Q: What is the target, and where does the binder sit?

A: It is a molecular chaperone from Gammaproteobacteria, possibly a single domain of it. A 63-residue minibinder lies along one of its strands and reaches nearby loops. All structures and binding effects here come from computer models and their evaluation, not from measurement.

Q: The target sequence is MELIAMYKWIMHKWTVLLLLSLTCLSAHAFKVEPMSMEMTPLGKRAQMTMRVENSSTEPLTVELSPVFMTMNEYGKETTTPADDELLVIPVTAIIEPGRSQSIMVRYLGDPSITESKAFRIAVKQVKVQRASSNQGQVSLLLQFNTLINVRPQNTASQLEIKSIEPNNKNNKWVLEVLNSGNSYGRLTNTTWKISDGKKSTYLKGVEIAKRIPGTLVLPYSTRFFEMQPLENYNVETLSIEIEQDQ

The starting binder is MKIEVPEINKTIYISDDDYDTIKSKGKAGKEMFEKIIEEVREEFGEYADEIIEAVKEELEDLV

Modelled complex:
């Protein structure tokens, strides 16, 4: 056996193993698009379309449920059924492998609301009961929690950083953010001027999102966010100003 | 039993039987917990790390 032939045979085996491992890394979860939408209470934007895509090799069964959502100041959600305010069609679907399902969403609530309202559409994978269950296997089901903000005309957020405190237990900064406006706000739609008295910088929305998981502030509410600190900034003298986007 | 993962706008459902196994503690509880973590790694790709942290936060103290 020539050394060149042996090397080619060994390299082919490693190439096959690499290709097999890549195929084993394929995700089998379904996908929902978009995960976030803004609607209006009237007009053409009172109806929108979502899509649920099954990229797996098995049929996917989903149930869709609209809920009204509020938050406490720590971002913990409370939800109530919203079937009377948000129409979702279909409410169930079986999606064949490699196929997608279009979802129609329409606002049916009060057209004269004076502040934005937040909803989620829970797109929940359901397990179809089968004659042969897998004994000893863990059964995990996935739910996507999409966000829908219904925003009337002539509403705006008004975001302000009220306080900044270190959390020494987890090496994070705790930011108190007030929204005194009648529309939802997102920290990702803002630019922050950050100063500690010696240094200053600007953070834009994408950079803010890297440091703070979750960026939504509902109308007339306060949120506490945990932020990954900026390196070499003194939190004791820190100030942050929220400036209008652009 | 549901585990919220707000960072990625997802919820994970674990069957009541599996949850009861974890609460029973001992070897069976530890094995179920570890199997759940491994299943999340295998099934959820780019979401796995956030889901594992949420599962640990909710369940690790029960084991």
């Amino acid at each position: 056996m020539e050394l060149i032939a042996m090397y080619k045979w060994i390299m082919h085996k490693w190439t096959v193993l690499l290709l097999l491992s890549l195929t084993c890394l394929s995700a089998h979860a379904f996908k929902v698009e978009p995960m976030s939408m803004e609607m209006t209470p009237l007009g053409k934007r009172a109806q929108m379309t979502m899509r649920v895509e099954n990229s797996s090799t098995e049929p996917l069964t989903v149930e869709l449920s609209p809920v009204f959502m509020t938050m406490n100041e720590y971002g913990k959600e409370t939800t109530t059924p919203a079937d009377d305010e948000l129409l979702v069609i279909p409410v169930t679907a079986i999606i064949e492998p490699g196929r997608s399902q279009s979802i129609m969403v329409r606002y049916l609530g009060d057209p004269s609301i004076t502040e934005s309202k937040a909803f989620r559409i829970a797109v929940k994978q359901v397990k179809v009961q089968r004659a042969s269950s897998n004994q000893g296997q863990v059964s995990l089901l996935l739910q996507f929690n999409t966000l829908i903000n219904v925003r009337p005309q002539n509403t705006a957020s008004q975001l302000e950083i009220k306080s900044i405190e270190p959390n020494n237990k987890n090496n994070k900064w705790v930011l108190e953010v007030l929204n005194s406006g009648n529309s939802y706000g997102r920290l990702t739609n803002t630019t922050w001027k950050i100063s500690d008295g010696k240094k200053s910088t600007y953070l834009k929305g994408v950079e803010i999102a890297k440091r703070i998981p979750g960026t939504l502030v509902l109308p007339y509410s306060t949120r506490f966010f945990e932020m990954q600190p900026l390196e070499n900034y003194n939190v004791e003298t820190l100030s942050i100003e929220i400036e209008q986007d652009q | 039993m549901k585990i919220e993962v707000p960072e990625i706008n997802k919820t994970i459902y674990i069957s009541d039987d599996d949850y009861d196994t974890i609460k029973s503690k001992g070897k069976a509880g530890k094995e179920m917990f570890e199997k759940i973590i491994e299943e999340v790694r295998e099934e959820f790709g780019e979401y796995a790390d956030e889901i594992i942290e949420a599962v640990k936060e909710e369940l690790e103290d029960l084991v």

Each trial mutates the template, the best binder so far. What happens with asparagine 9 to histidine, isoleucine 12 to tyrosine, isoleucine 14 to leucine and glutamate 39 to tyrosine?

A: Predicted binding is far weaker. In the template's second strand, Asn9 pairs backbones with target Asn145, while Ile12 and Ile14 rest on target Leu142 and Leu140. Glu39, in the second helix, also meets that Leu140. The variant has no reliable placement, leaving the cause unclear.

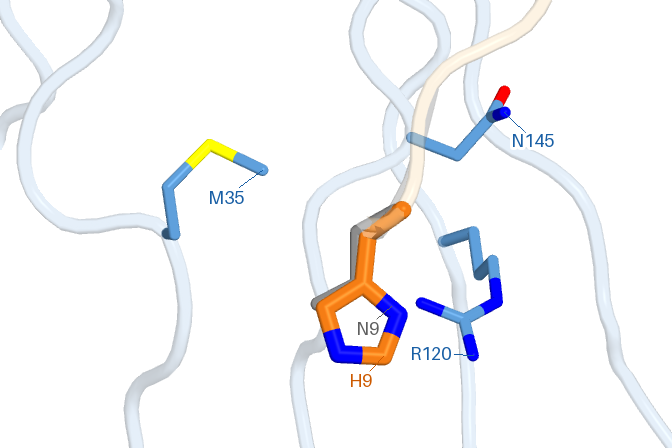
Asparagine 9 to histidine near target Met35, Arg120 and Asn145, with the old side chain gray, the new one orange and target residues blue. In every panel, a dashed line is a polar contact in that particular model; the text counts only contacts that most of the models share.

Q: And glutamate 7 to methionine, asparagine 9 to phenylalanine and isoleucine 36 to aspartate?

A: The modelled interface deteriorates sharply, again without a dependable pose. The binder's loop residue Glu7 has no lasting contact to lose, but its helical Ile36 covers target Val138. Putting a charge against that nonpolar group may be costly, as may a ring at position 9.

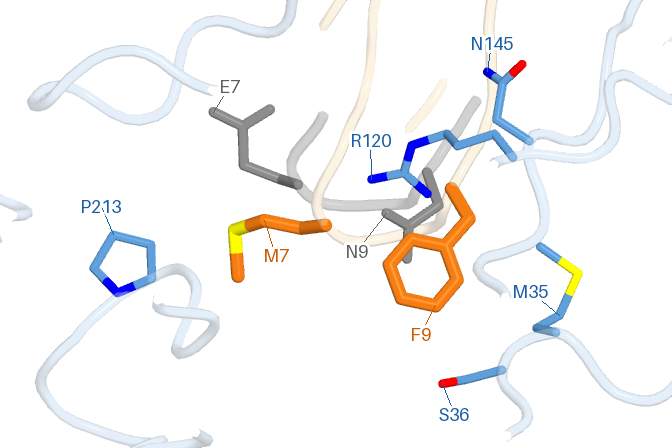
Asparagine 9 to phenylalanine and glutamate 7 to methionine, with target Met35, Arg120 and Asn145.

Q: What about lysine 10 to alanine alone?

A: Predicted affinity is higher, and this becomes the template. The strand's lysine lies against target Leu142 and Phe144; alanine keeps only Phe144. Removing a long, charged side chain from a hydrophobic patch plausibly outweighs the lost contact.

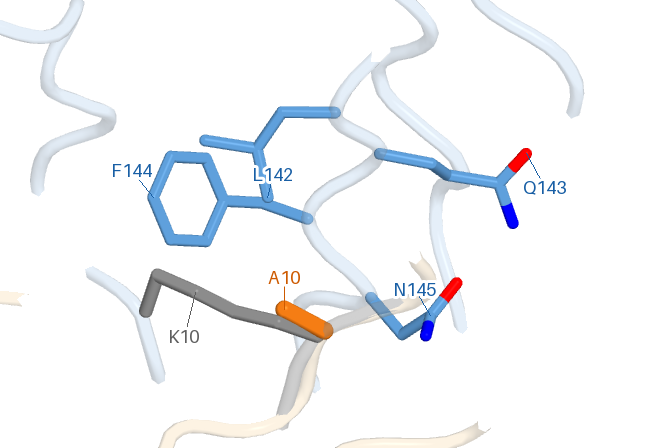
Lysine 10 to alanine beside target Leu142 and Phe144.

Q: Next, tyrosine 13 to methionine, isoleucine 14 to histidine and aspartate 18 to tryptophan?

A: This scores far below the template. Binder Met13 keeps the strand pairing but loses a hydrogen bond to target Gln143, and binder His14 only grazes target Leu140. In the first helix, Trp18 trades a hydrogen bond to target Ser139's backbone for nonpolar contact, apparently too little compensation.

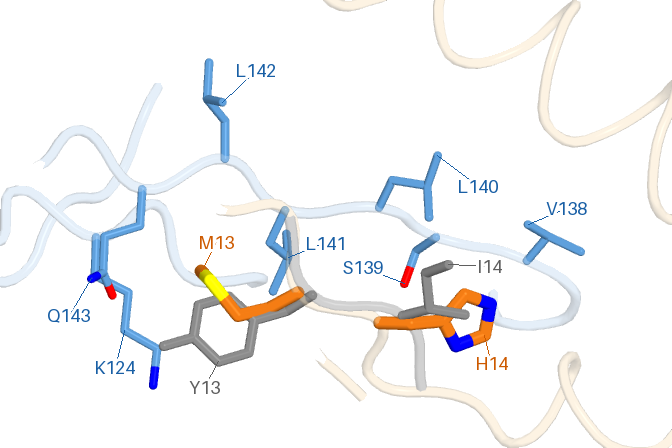
Tyrosine 13 to methionine and isoleucine 14 to histidine, with target Lys124, Leu140 and Gln143.

Q: How about alanine 10 to glutamine, lysine 35 to glutamate, glutamate 42 to lysine and glycine 45 to proline?

A: They are predicted to destabilize the complex greatly. Binder Gln10 regains target Leu142 and Glu35 meets target Val138, while helix positions 42 and 45 lose faint contacts. Binder Ile14 and Ile36 both slip off target Leu140, suggesting that polar groups on this hydrophobic surface disturb the fit.

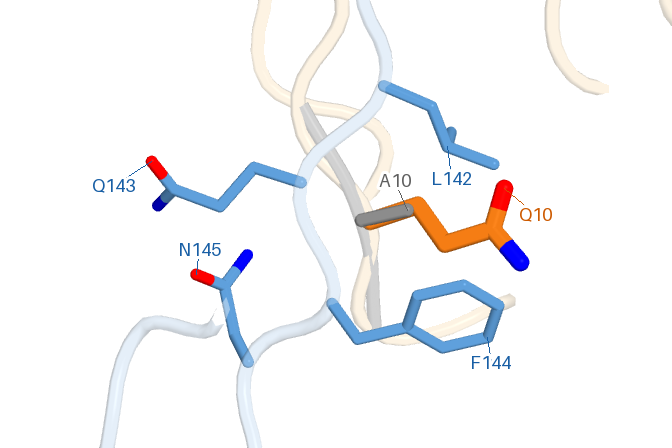
Alanine 10 to glutamine beside target Leu142 and Phe144.

Q: What comes of asparagine 9 to aspartate, isoleucine 12 to leucine and phenylalanine 44 to tryptophan?

A: The modelled interface improves, and all three carry forward. Binder Asp9 keeps its backbone pairing and adds a salt bridge to target Arg120. The larger Trp44, in a binder loop, adds target Leu141 to its Ala29, Leu140 and Leu142 contacts, while binder Leu12 makes lighter contact than isoleucine. Charge pairing and broader coverage could both help.

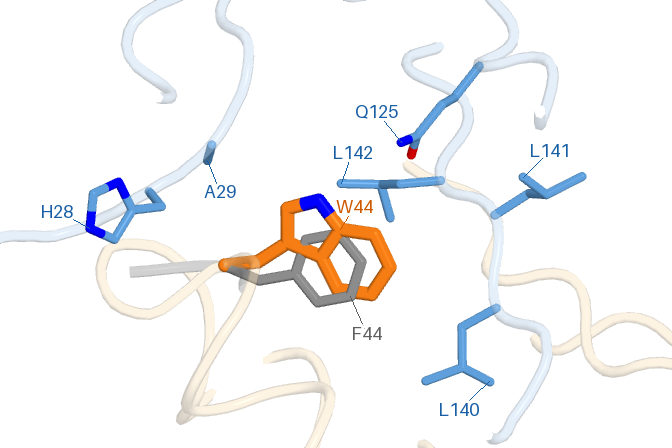
Phenylalanine 44 to tryptophan among target Ala29, Leu140, Leu141 and Leu142.

Q: And isoleucine 8 to leucine, tyrosine 13 to histidine, glutamate 43 to arginine and glycine 45 to proline?

A: Predicted binding is stronger, giving a new template. Binder His13 retains tyrosine's contacts, including the hydrogen bond to target Gln143. Arg43, in the second helix, reaches target Leu140 and bonds to its backbone, and binder Tyr47 gains a bond to target Phe30's backbone. The binder's Leu8 and Pro45 have little or no contact. No single mutation can claim the gain.

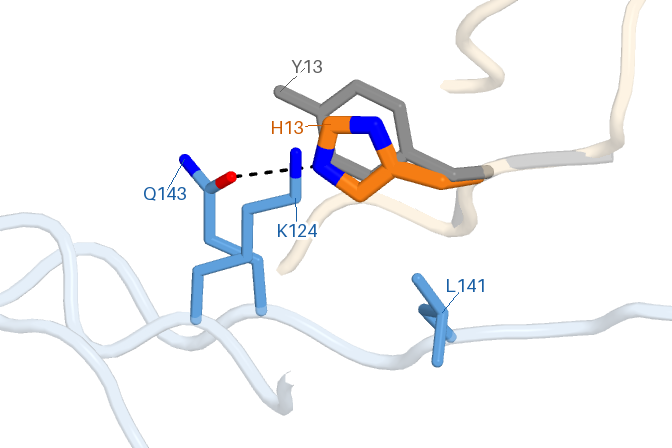
Tyrosine 13 to histidine, with target Lys124, Leu141 and Gln143.

Q: What does reverting arginine 43 to glutamate do?

A: Predicted affinity is about the same, so the template stays. Glutamate exchanges the contacts with target Leu140 for a salt bridge to target Lys127. Arginine alone therefore seems not to explain the previous gain.

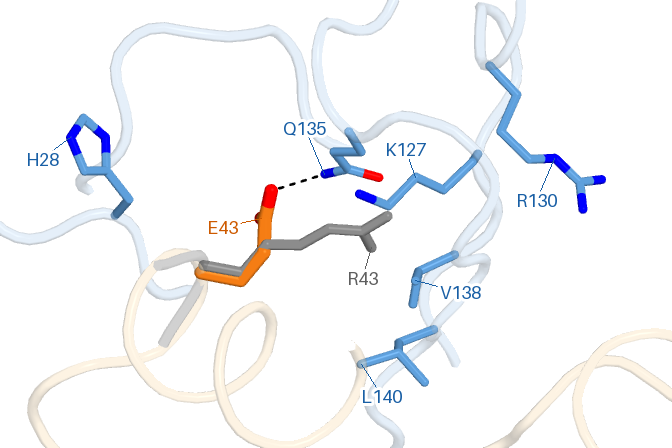
Arginine 43 to glutamate near target Lys127 and Leu140.

Q: And lysine 35 to leucine?

A: It scores level with the template and is not kept. Both side chains merely brush target Val138 from the second helix, probably too lightly for added hydrophobicity to matter.

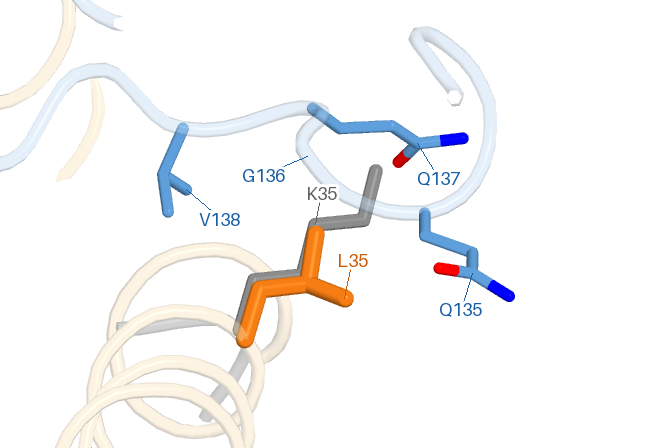
Lysine 35 to leucine near target Gly136 and Val138.

Q: What about threonine 11 to valine, leucine 12 to tyrosine and lysine 35 to tyrosine?

A: Predicted affinity is much lower. Valine keeps the strand pairing but lacks the hydroxyl that bonds to target Asn145. Binder Tyr12 still meets target Leu140 and Tyr35 skims it, but binder Ile36 loses it, and Asp18 loses its bond to target Ser139. The rings may crowd the interface.

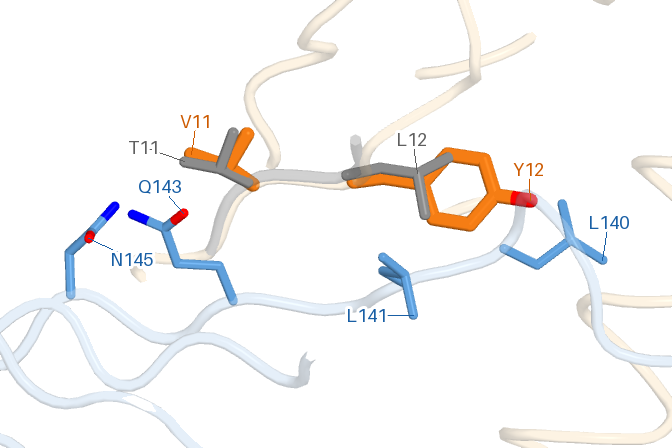
Threonine 11 to valine and leucine 12 to tyrosine, with target Leu140, Gln143 and Asn145.

Q: Next, aspartate 18 to tyrosine, glutamate 39 to glutamine, glutamate 42 to serine and arginine 43 to leucine?

A: Predicted binding is essentially unchanged, and the template stands. These helix mutations remove a salt bridge to target Arg130 and hydrogen bonds to the backbone of target Ser139 and Leu140. Binder Tyr18 and Leu43 still lean on those two residues, while Ser42 stays clear. The polar links appear replaceable.

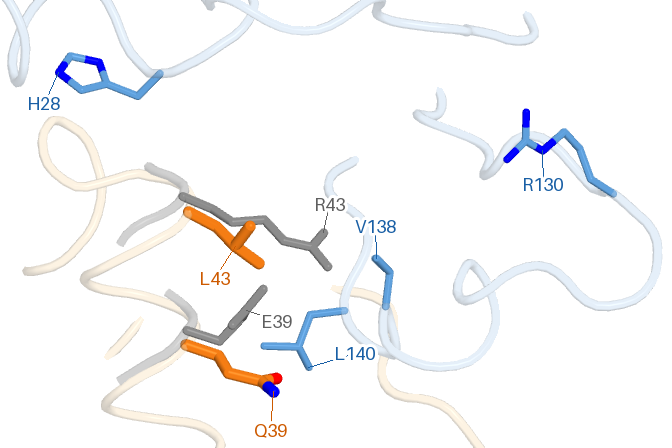
Arginine 43 to leucine and glutamate 39 to glutamine, with target Arg130 and Leu140.

Q: How about lysine 35 to asparagine, valine 40 to phenylalanine and tyrosine 47 to leucine?

A: The modelled interface deteriorates badly. Tyr47, in the third helix, covers target Leu142 and Phe144 and bonds to target Phe30; leucine loses the bond and most of the coverage. Binder Phe40 moves onto target Leu140 as Trp44 leaves it, while Asn35 stays peripheral. Either the lost ring or the added bulk could be responsible.

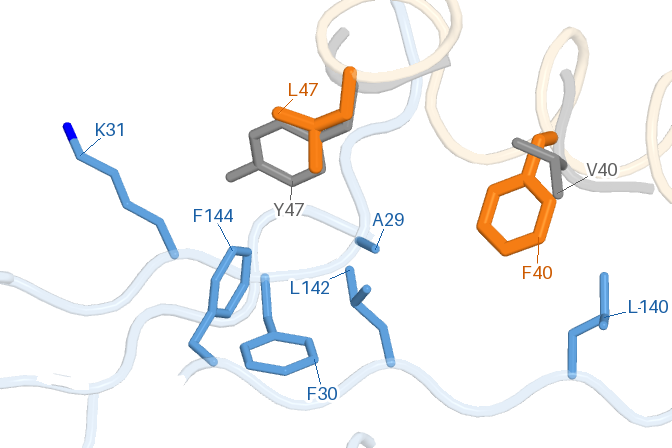
Tyrosine 47 to leucine and valine 40 to phenylalanine, with target Phe30, Leu140, Leu142 and Phe144.

Q: And threonine 11 to isoleucine, lysine 25 to glycine and arginine 43 to glutamate?

A: The variant scores about even, so nothing carries forward. Binder Ile11 loses the bond to target Asn145 but, unlike valine, still rests on target Gln143, suggesting that this bond is dispensable. The binder's loop position 25 is out of contact, and its Glu43 leaves target Leu140.

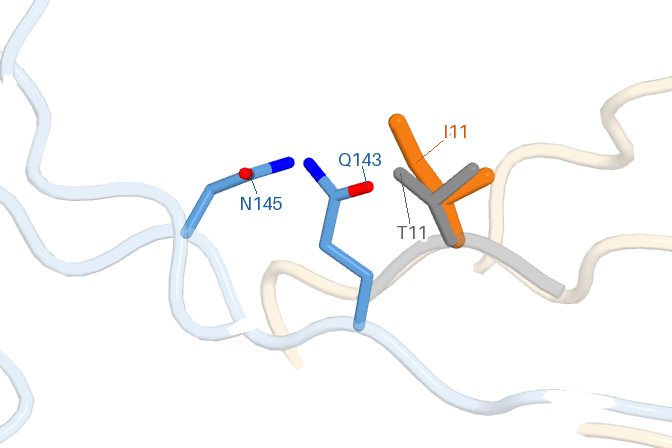
Threonine 11 to isoleucine beside target Gln143 and Asn145.

Q: What does glutamate 4 to alanine do?

A: The modelled interface holds steady, as does the template. This first-strand residue has only a glancing contact with target Asn145 to lose.

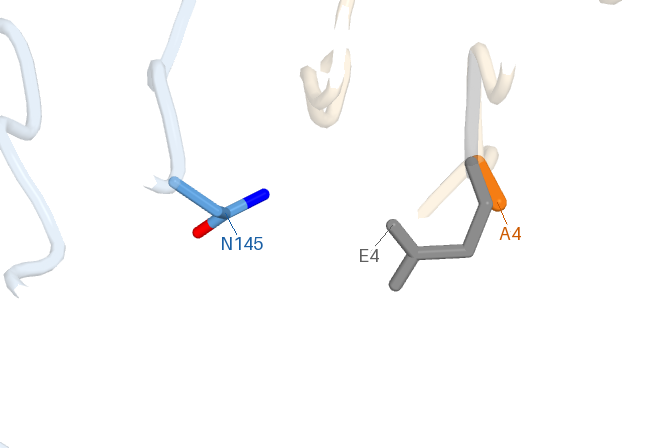
Glutamate 4 to alanine near target Asn145.

Q: What about leucine 8 to valine, isoleucine 14 to asparagine and glutamate 42 to lysine?

A: Predicted binding is much weaker, with no trustworthy pose. Binder positions 8 and 42 make little or no contact in the template, so a polar residue replacing Ile14 against target Leu140 is the likeliest cause, though unproven.

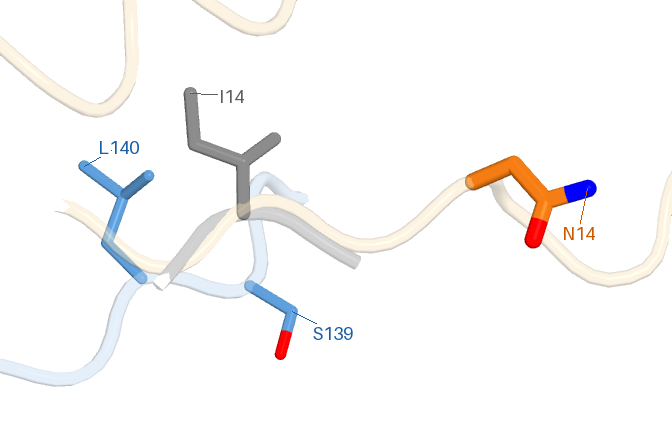
Isoleucine 14 to asparagine, laid onto the template's pose, with target Ser139 and Leu140.

Q: And leucine 8 to phenylalanine, leucine 12 to lysine, aspartate 18 to glutamine and glutamate 39 to asparagine?

A: This falls far below the template in score and cannot be placed confidently. Binder positions 18 and 39 have tolerated other changes, so suspicion falls on lysine bringing a charge where Leu12 meets target Leu140, although Phe8 may contribute.

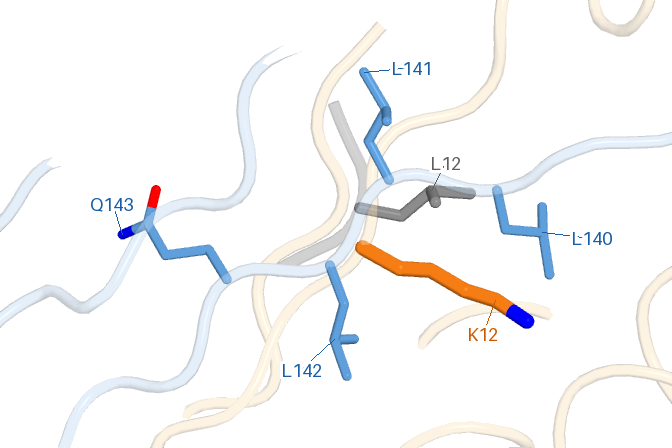
Leucine 12 to lysine near target Leu140 and Leu142.

Q: How about threonine 11 to tyrosine, leucine 12 to valine, histidine 13 to aspartate and glutamate 39 to tryptophan?

A: Predicted affinity is lower. Binder Tyr11 and Val12 preserve the strand's packing, and Trp39 gives up its salt bridge to spread over target Val138 to Leu140. However, the short Asp13 loses target Lys124 and Gln143, and binder positions 18 and 43 lose their hydrogen bonds. These losses seem to outweigh the new contacts.

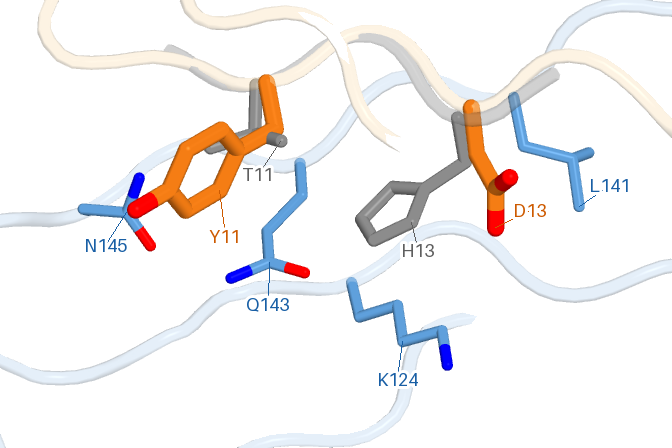
Histidine 13 to aspartate and threonine 11 to tyrosine, with target Lys124, Gln143 and Asn145.

Q: Which design is best overall?

A: The template from the seventh trial, with a confidently modelled interface and far stronger predicted binding than the start. It carries Leu8, Asp9, Ala10, Leu12, His13, Arg43, Trp44 and Pro45.

Its sequence is MKIEVPELDATLHISDDDYDTIKSKGKAGKEMFEKIIEEVRERWPEYADEIIEAVKEELEDLV

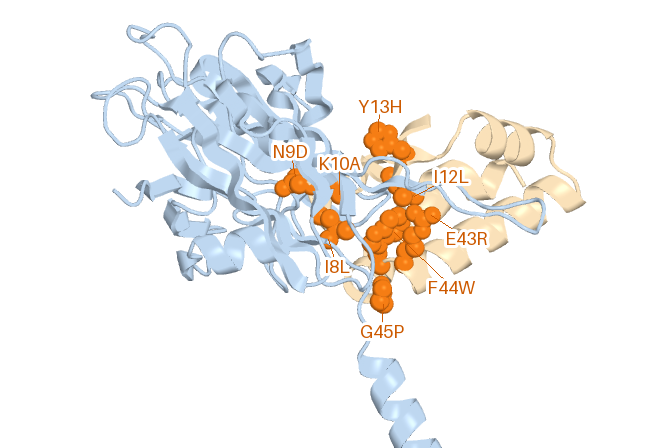
The final complex, with the target pale blue, the binder pale orange and side chains that differ from the start as orange spheres.

Q: What does this target want from a binder?

A: The predictions favor a strand whose positions 9, 11 and 13 pair backbones with target Asn145, Gln143 and Leu141. Around it, hydrophobic side chains cover target Val138, Leu140, Leu142 and Phe144: small Ala10, aliphatic Leu12, Ile14, Ile36 and Ile51, and aromatic Trp44 and Tyr47. Binder position 9 suits an acid facing target Arg120, and 13 a hydrogen-bonding ring beside target Gln143. Positions 4, 35 and 43 are more forgiving.

The models disfavor lysine at binder position 10. With less certainty, since these mutations come in groups, they also argue against charged or polar residues at 12, 14 and 36, rings at 9, 12 and 40, and removing the ring at 13 or 47.